# An antibody Fv against the acetyltransferase of pyruvate dehydrogenase

The target is the dihydrolipoyllysine-residue acetyltransferase component of a bacterial pyruvate dehydrogenase complex.

Target sequence, possibly a single domain: MMVTVKLPKLGELAEMAVLLEWRCAPGDVVVEGQALAEMETDKVTTDLPSPVAGKVVELLAGIDDEMTVGDPLLRIDTA

Starting Fv, numbered sequentially along each chain: VH: QVQLKQSGPGLVQPSQSLSITCTVSGFSLTKYHIHWVRQSPGKGLEWLGVIYKKGSKLYNTPFTSRLSINKDNSKSQVFFKMNSLQSNDTAIYYCARNDDDDYDIMAYWGQGTLVTVSA VL: DILLTQSPVILSVSPGERVSFSCRASQSVSNYLHWYQQRTNGSPRLLIKYASTLVDGIPSRFSGSGSGTDFTLSINSVESEDIADYYCQQVLSDIVTFGAGTKLELK

Modelled complex:
Amino acid sequence: MMVTVKLPKLGELAEMAVLLEWRCAPGDVVVEGQALAEMETDKVTTDLPSPVAGKVVELLAGIDDEMTVGDPLLRIDTA
Amino acid sequence: QVQLKQSGPGLVQPSQSLSITCTVSGFSLTKYHIHWVRQSPGKGLEWLGVIYKKGSKLYNTPFTSRLSINKDNSKSQVFFKMNSLQSNDTAIYYCARNDDDDYDIMAYWGQGTLVTVSA
Amino acid sequence: DILLTQSPVILSVSPGERVSFSCRASQSVSNYLHWYQQRTNGSPRLLIKYASTLVDGIPSRFSGSGSGTDFTLSINSVESEDIADYYCQQVLSDIVTFGAGTKLELK
Repeated sequence: MMVTVKLPKLGELAEMAVLLEWRCAPGDVVVEGQALAEMETDKVTTDLPSPVAGKVVELLAGIDDEMTVGDPLLRIDTA
Repeated sequence: QVQLKQSGPGLVQPSQSLSITCTVSGFSLTKYHIHWVRQSPGKGLEWLGVIYKKGSKLYNTPFTSRLSINKDNSKSQVFFKMNSLQSNDTAIYYCARNDDDDYDIMAYWGQGTLVTVSA
Repeated sequence: DILLTQSPVILSVSPGERVSFSCRASQSVSNYLHWYQQRTNGSPRLLIKYASTLVDGIPSRFSGSGSGTDFTLSINSVESEDIADYYCQQVLSDIVTFGAGTKLELK
């Protein structure tokens, strides 16, 4: 099944984040909790963890994109 | 005071189209997603689709060919249209806004619109 | 689609009793499982998010637990205002699904 990973809340008051680096690519097999991307808020950088194990299908955001909570980042096929 | 107000109930003939307007207040449609869910005795709660804050859409698979969700941010209105209704489409239709920080959790709901498709 | 199976269909209890609602997912949804209450003639009301996080304004007698495929909503002392239908929802997959619900009624 398809899972669209969306930007979670990365800090109590953080409403925006910048995508700094992808740590995966289309075709990669990932596990639950695996770091998929490096994100930056006003104060800190942090990794985006995968919510599921599966195969990365598509990256939906680009490096340096400004994003807000709920914005789509990538798709994972768990099948 | 977040509110979602839906246009009133409808009687629809078979094969006709359903249109529901969800008018929102207390928040901007540019900052939140709007989901659509229906509820019927036979199928319970059924998620129909979403229009994201940036305007892209995702529809549940059975509805992709007959469902259209659009919005007008300046009027604070979301428009739900579904074509080719049949009797098993009789349901209460809801619009719902996501939680402040949790994009797919439906924290605020409209009052519902009863739609009856005549036999 | 991820199927959510709620059991039992009906819970009949006396005021003050502890009650538990079961939700089982056909595959793991991690903690992406949420609970709603719906009173007669009302819209759904969010109670619990992420399996166990109580929403602001919901009475502390409500709690949630579970992860993966098996989830529980509990009311530790039922009050008459808790008479309603209760639904679980998963939002892990792109296609959102709900359980069929459990009706809570008074004996």

All structures here are computed, so every effect on binding is a prediction rather than a measurement.

## CDR-L3 and the target's first strand

The first mutant is light D94E. In the starting design, our initial reference, the aspartate lies along target M2, V3 and T4. It pairs backbone to backbone with M2, hydrogen-bonds to T4's side chain and backbone, and forms a salt bridge with target R75. With this mutation in place, the reference is predicted to be far outperformed as a binder, and the mutant replaces it.

The glutamate keeps the M2 pairing, the bond to T4's side chain and the salt bridge. Elsewhere, heavy Y52, K54 and D104 gain contacts with target P72, E66 and K6, respectively, while light S30, Y32 and L92 lose theirs with target E32, P51 and V52. The extra methylene may let the heavy chain settle closer while the carboxylate still reaches R75.

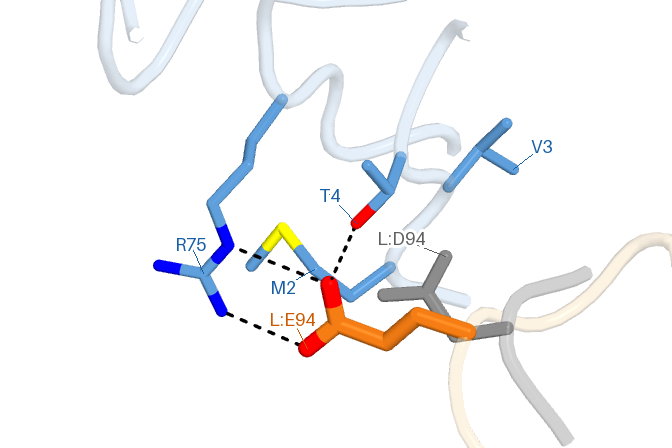
Light D94E, with the old side chain in gray, the new one in orange, and target M2, V3, T4 and R75 in blue. Throughout, dashed lines are the polar contacts of just the one model drawn; only those that persist from model to model count as bonds in the text.

Light E94V puts a small, branched hydrophobe in place of the glutamate that holds target M2, T4 and R75. For the modelled complex, this is a strongly affinity-reducing change, and glutamate stays. No reliable binding arrangement emerges, so we can only infer that the cost comes from valine's inability to satisfy T4 and R75.

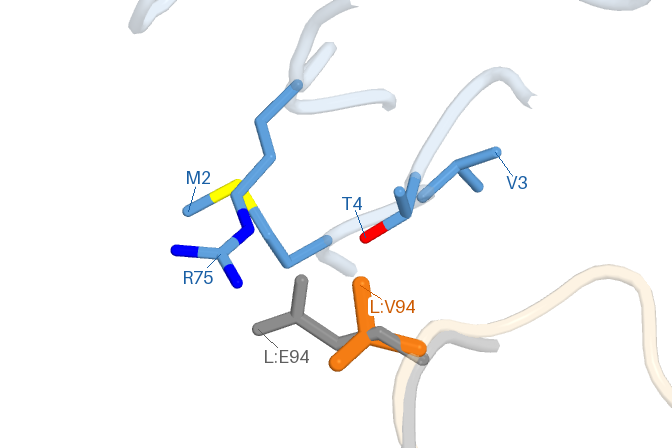
Light E94V beside target M2, V3, T4 and R75.

## The heavy chain at the target's T68–D71 loop

Heavy K53R changes a lysine that hydrogen-bonds to target T68 and the V69 backbone and pairs with the charge of D71. What it produces is tighter predicted binding, so it joins the reference. Arginine gives up the V69 bond but keeps the others, and now rests against T68 and D71. Its broad guanidinium group probably adds surface contact while preserving the charge.

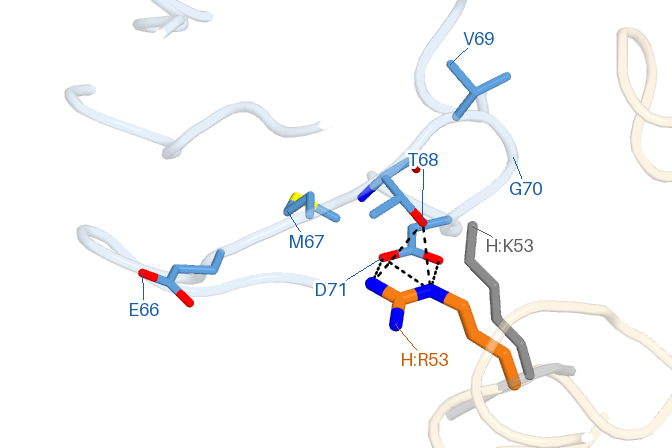
Heavy K53R along the target segment from E66 to D71.

Heavy H33Q replaces a CDR-H1 histidine that hydrogen-bonds to the backbone of target G70. The model suggests that this enhances recognition, and it too is carried forward. Glutamine makes the same bond, while heavy D101 and D104 settle against target K9 and K6. A more flexible donor may satisfy G70 while letting CDR-H3 sit more snugly.

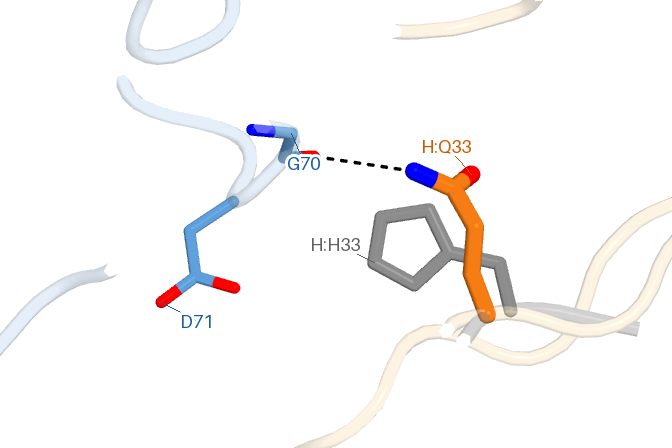
Heavy H33Q near target G70 and D71.

## The light chain near target M1 and P51

Light S93D puts a charge where serine leans on target M1. Set against the reference, the mutant is expected to bind about equally well, and serine is retained. Aspartate touches M1 too, and apparently gains nothing from a charge that has no partner.

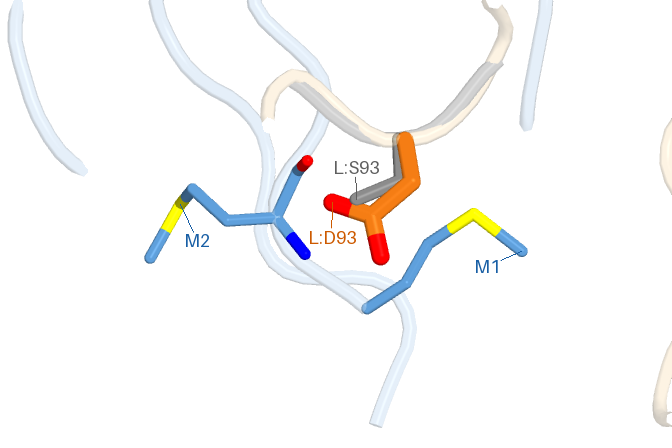
Light S93D beside target M1 and M2.

Light Y32E replaces a CDR-L1 tyrosine that only grazes target P51. The prediction is a worse binder, so the reference stands. Glutamate finds no lasting contact, and packing is lost between light L92 and target V3, light Q27 and target M1, and heavy D101 and target K9. The ring may matter more for supporting neighbouring loops than for touching the target.

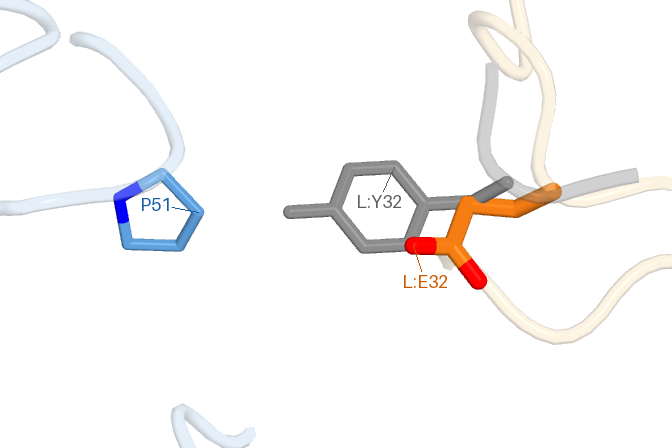
Light Y32E with target P51.

## CDR-H2 against target K6, D71 and P72

Heavy R53Y exchanges the arginine, with its hydrogen bond to target T68 and salt bridge to D71, for an aromatic ring. If this mutation is made, the reference remains by far the better predicted binder. Tyrosine contacts D71 and even hydrogen-bonds to it, but the salt bridge and the T68 contacts disappear, as does the packing of heavy D101 against target K9. A neutral donor seems a poor substitute for a cation beside this aspartate.

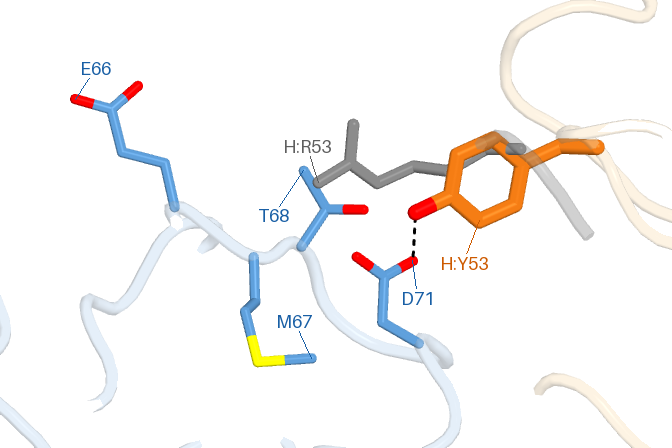
Heavy R53Y among target E66, M67, T68 and D71.

Next door, heavy Y52L alters a tyrosine that lies against target K6 and P72. In the computed complex this reduces affinity sharply, and it is dropped. Leucine reaches only P72. Heavy R53, D101 and D104 all lose packing against the target, although light Y32 closes on target P51. The ring's length and flat face are probably needed to span K6 and P72 together.

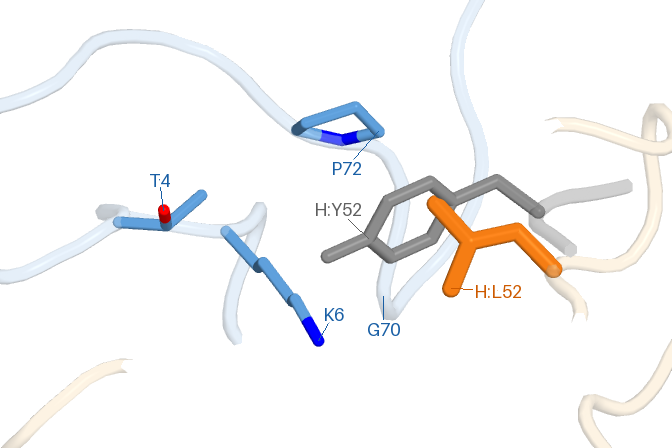
Heavy Y52L with target T4, K6, G70 and P72.

Heavy Y52P takes the same ring away from target K6 and P72 and also constrains the backbone. What results is much weaker predicted binding, so tyrosine stays. Proline has no persistent contact with the target, and the surrounding contacts shift just as they do with leucine. That shared pattern points to the missing ring as the main cause.

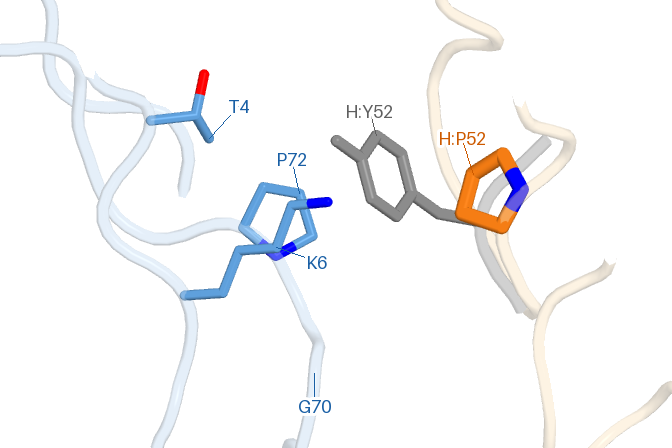
Heavy Y52P with target T4, K6, G70 and P72.

## The light loops and CDR-H3 along target M1–K9

Light L92E introduces an acid where the reference's leucine nestles among target M1, V3 and V52. Our model suggests that this severely hinders recognition, and it is not kept. The mutant cannot be placed on the target with confidence, but a likely difficulty is the cost of stripping water from a carboxylate against such a nonpolar patch.

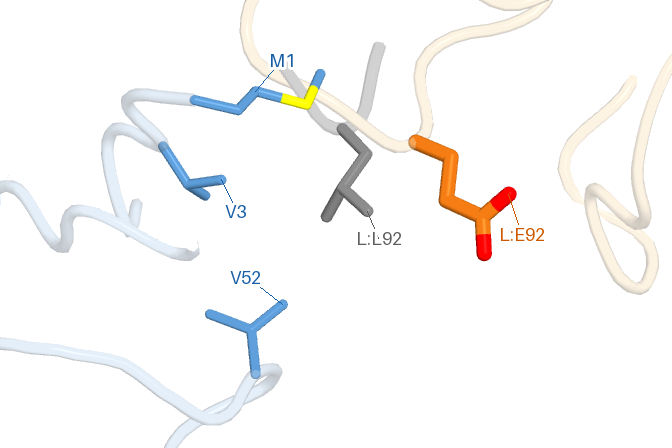
Light L92E facing target M1, V3 and V52.

Light S28N enlarges a CDR-L1 serine that just brushes target M1. Mutant and reference are predicted to bind much the same, so the reference is unchanged. Asparagine is equally peripheral, and light Q27 slips off M1 at no evident cost. This edge of the interface appears to contribute little.

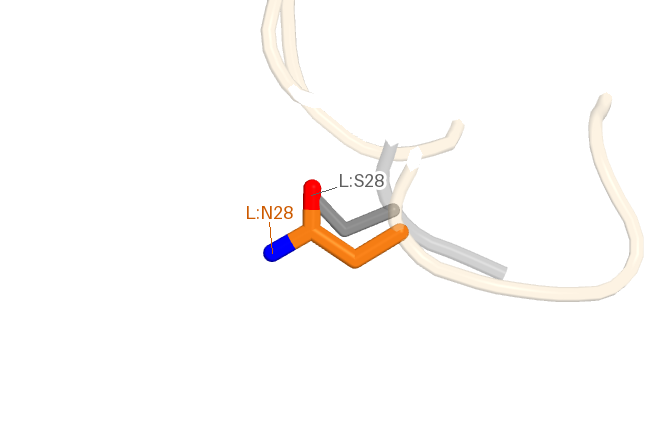
Light S28N, with no target residue near enough to be drawn.

Heavy Y103S removes a CDR-H3 ring that rests on target K6 and G70. By prediction this is probably a neutral change, and tyrosine is retained. Serine still contacts both residues, and only the touch of light Q27 on target M1 is lost. The useful contact here may come from atoms near the backbone, leaving the ring dispensable.

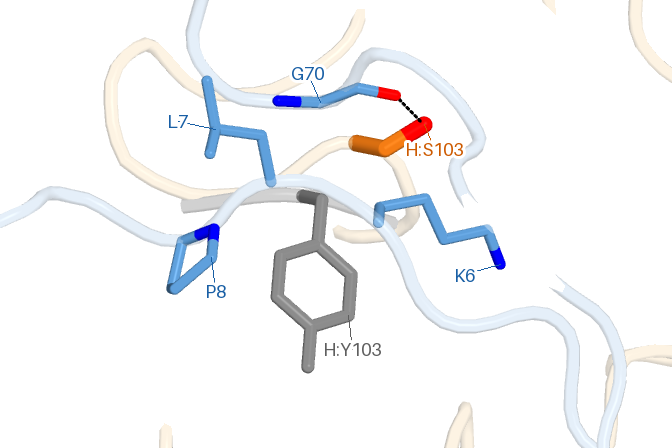
Heavy Y103S beside target K6, L7, P8 and G70.

Light L92G deletes the side chain that covers target M1, V3 and V52. If it goes ahead, the reference is expected to be much the better binder, so leucine stays. The modelling yields no trustworthy arrangement to inspect. Glycine presumably leaves the hydrophobic patch uncovered, and it may also loosen the loop.

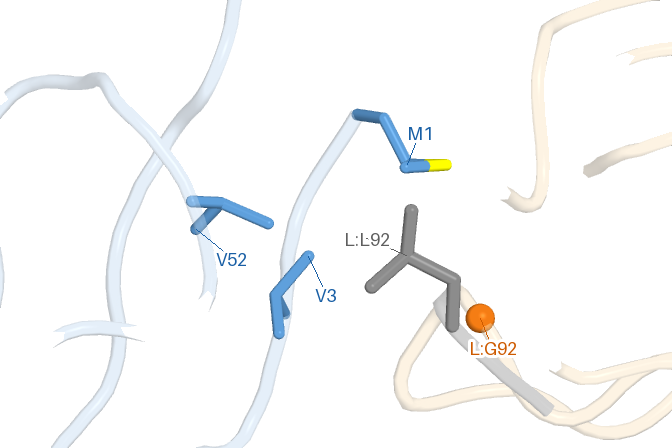
Light L92G facing target M1, V3 and V52.

Light L92Y instead offers a larger, aromatic side chain to the same target patch. In the modelled complex this is a strongly affinity-reducing change, and it is set aside. Tyrosine reaches target M1 and V52 but misses V3, while heavy D101 and light Q27 lose packing against target K9 and M1. Taken with glutamate and glycine, this suggests that the patch selects for shape as well as hydrophobicity.

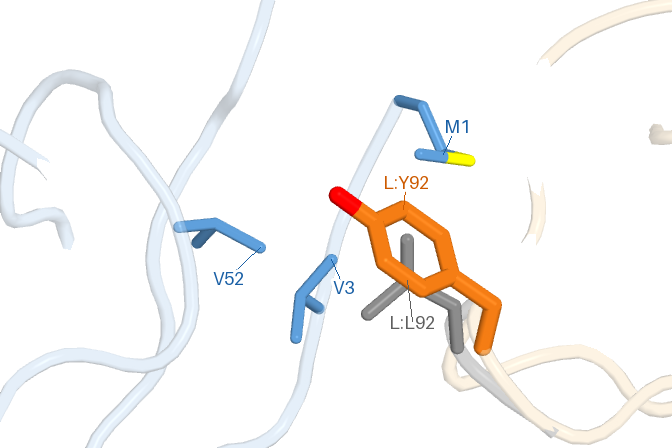
Light L92Y facing target M1, V3 and V52.

Heavy D101E lengthens an aspartate that lies against target K9 and forms a salt bridge with it. What it produces is essentially unaltered predicted binding, and aspartate remains. Glutamate only skims target K9 and V69, with no salt bridge. The contacts do not explain why this costs so little, though a solvent-exposed ion pair can be worth less than it looks.

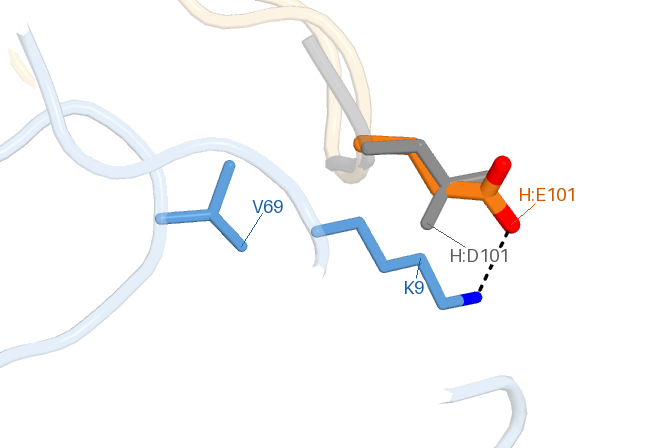
Heavy D101E near target K9 and V69.

Light E94K reverses the charge of the glutamate that engages target M2, T4 and R75. The model suggests that recognition suffers badly, so the reference holds. The backbone pairing with M2 survives, but the T4 hydrogen bond and the salt bridge go, and light Q27 leaves target M1. Lysine now sits against the positive R75, so repulsion probably compounds the loss of the carboxylate.

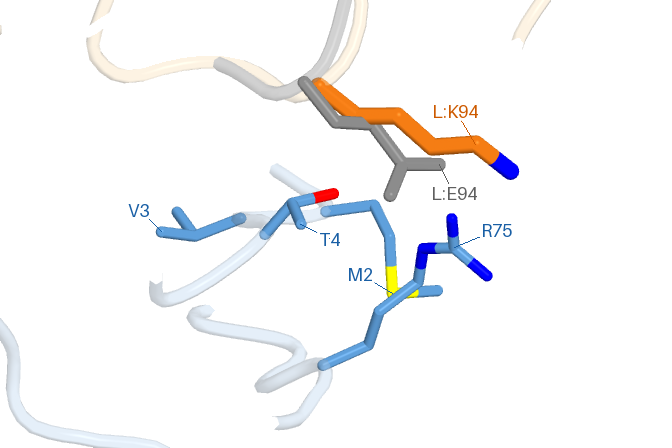
Light E94K beside target M2, V3, T4 and R75.

Heavy D104L swaps an aspartate, packed against target K6 and salt-bridged to it, for a hydrophobe of similar shape. Compared with the reference, the mutant is predicted to bind more weakly and is not adopted. Leucine hardly reaches K6, and light Q27 and L92 lose contact with target M1 and V52, respectively. Charge seems to be what holds this position against the lysine.

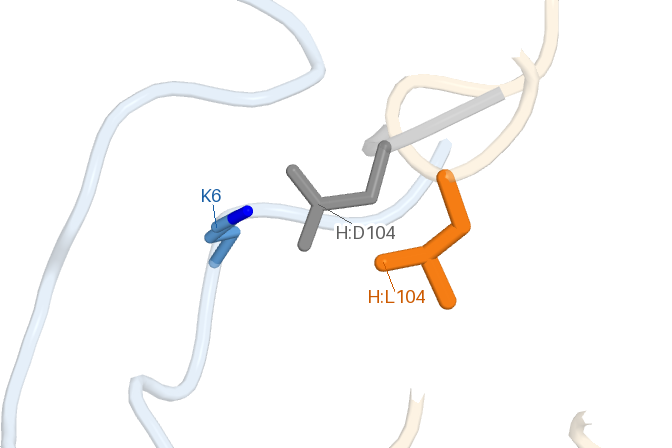
Heavy D104L with target K6.

## The whole interface

The best design combines light D94E + heavy K53R + heavy H33Q. It is predicted to bind far better than the start, and its interface is modelled with confidence.

Final Fv: VH: QVQLKQSGPGLVQPSQSLSITCTVSGFSLTKYQIHWVRQSPGKGLEWLGVIYRKGSKLYNTPFTSRLSINKDNSKSQVFFKMNSLQSNDTAIYYCARNDDDDYDIMAYWGQGTLVTVSA VL: DILLTQSPVILSVSPGERVSFSCRASQSVSNYLHWYQQRTNGSPRLLIKYASTLVDGIPSRFSGSGSGTDFTLSINSVESEDIADYYCQQVLSEIVTFGAGTKLELK

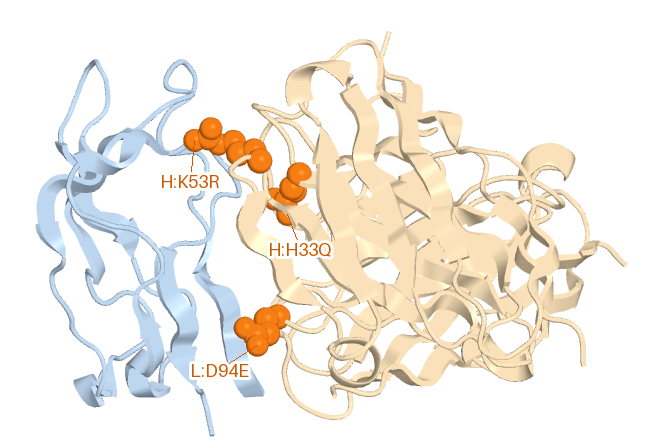
The final complex, with the target in pale blue, the binder in pale orange and the side chains that differ from the start as orange spheres.

On the light chain, the predictions favor an acid at position 94 to engage target T4 and R75, with glutamate well ahead of aspartate and both valine and lysine to be avoided. At light 92 they favor leucine for the target's M1, V3 and V52 patch over an acid, a bulkier ring or glycine. Light Y32 looks worth keeping despite its slight direct contact.

On the heavy chain, they favor tyrosine at 52 across target K6 and P72, where leucine and proline fall far short. Heavy 53 does best with a cation, preferably arginine, against target T68 and D71. Glutamine at heavy 33 suits the backbone of target G70, and aspartate at heavy 104 suits target K6 better than leucine does.

Light 28 and 93 and heavy 101 and 103 each tolerate the one substitution tried, without benefit. The predicted gains all come from keeping an existing polar interaction while changing the length or shape of the side chain that makes it.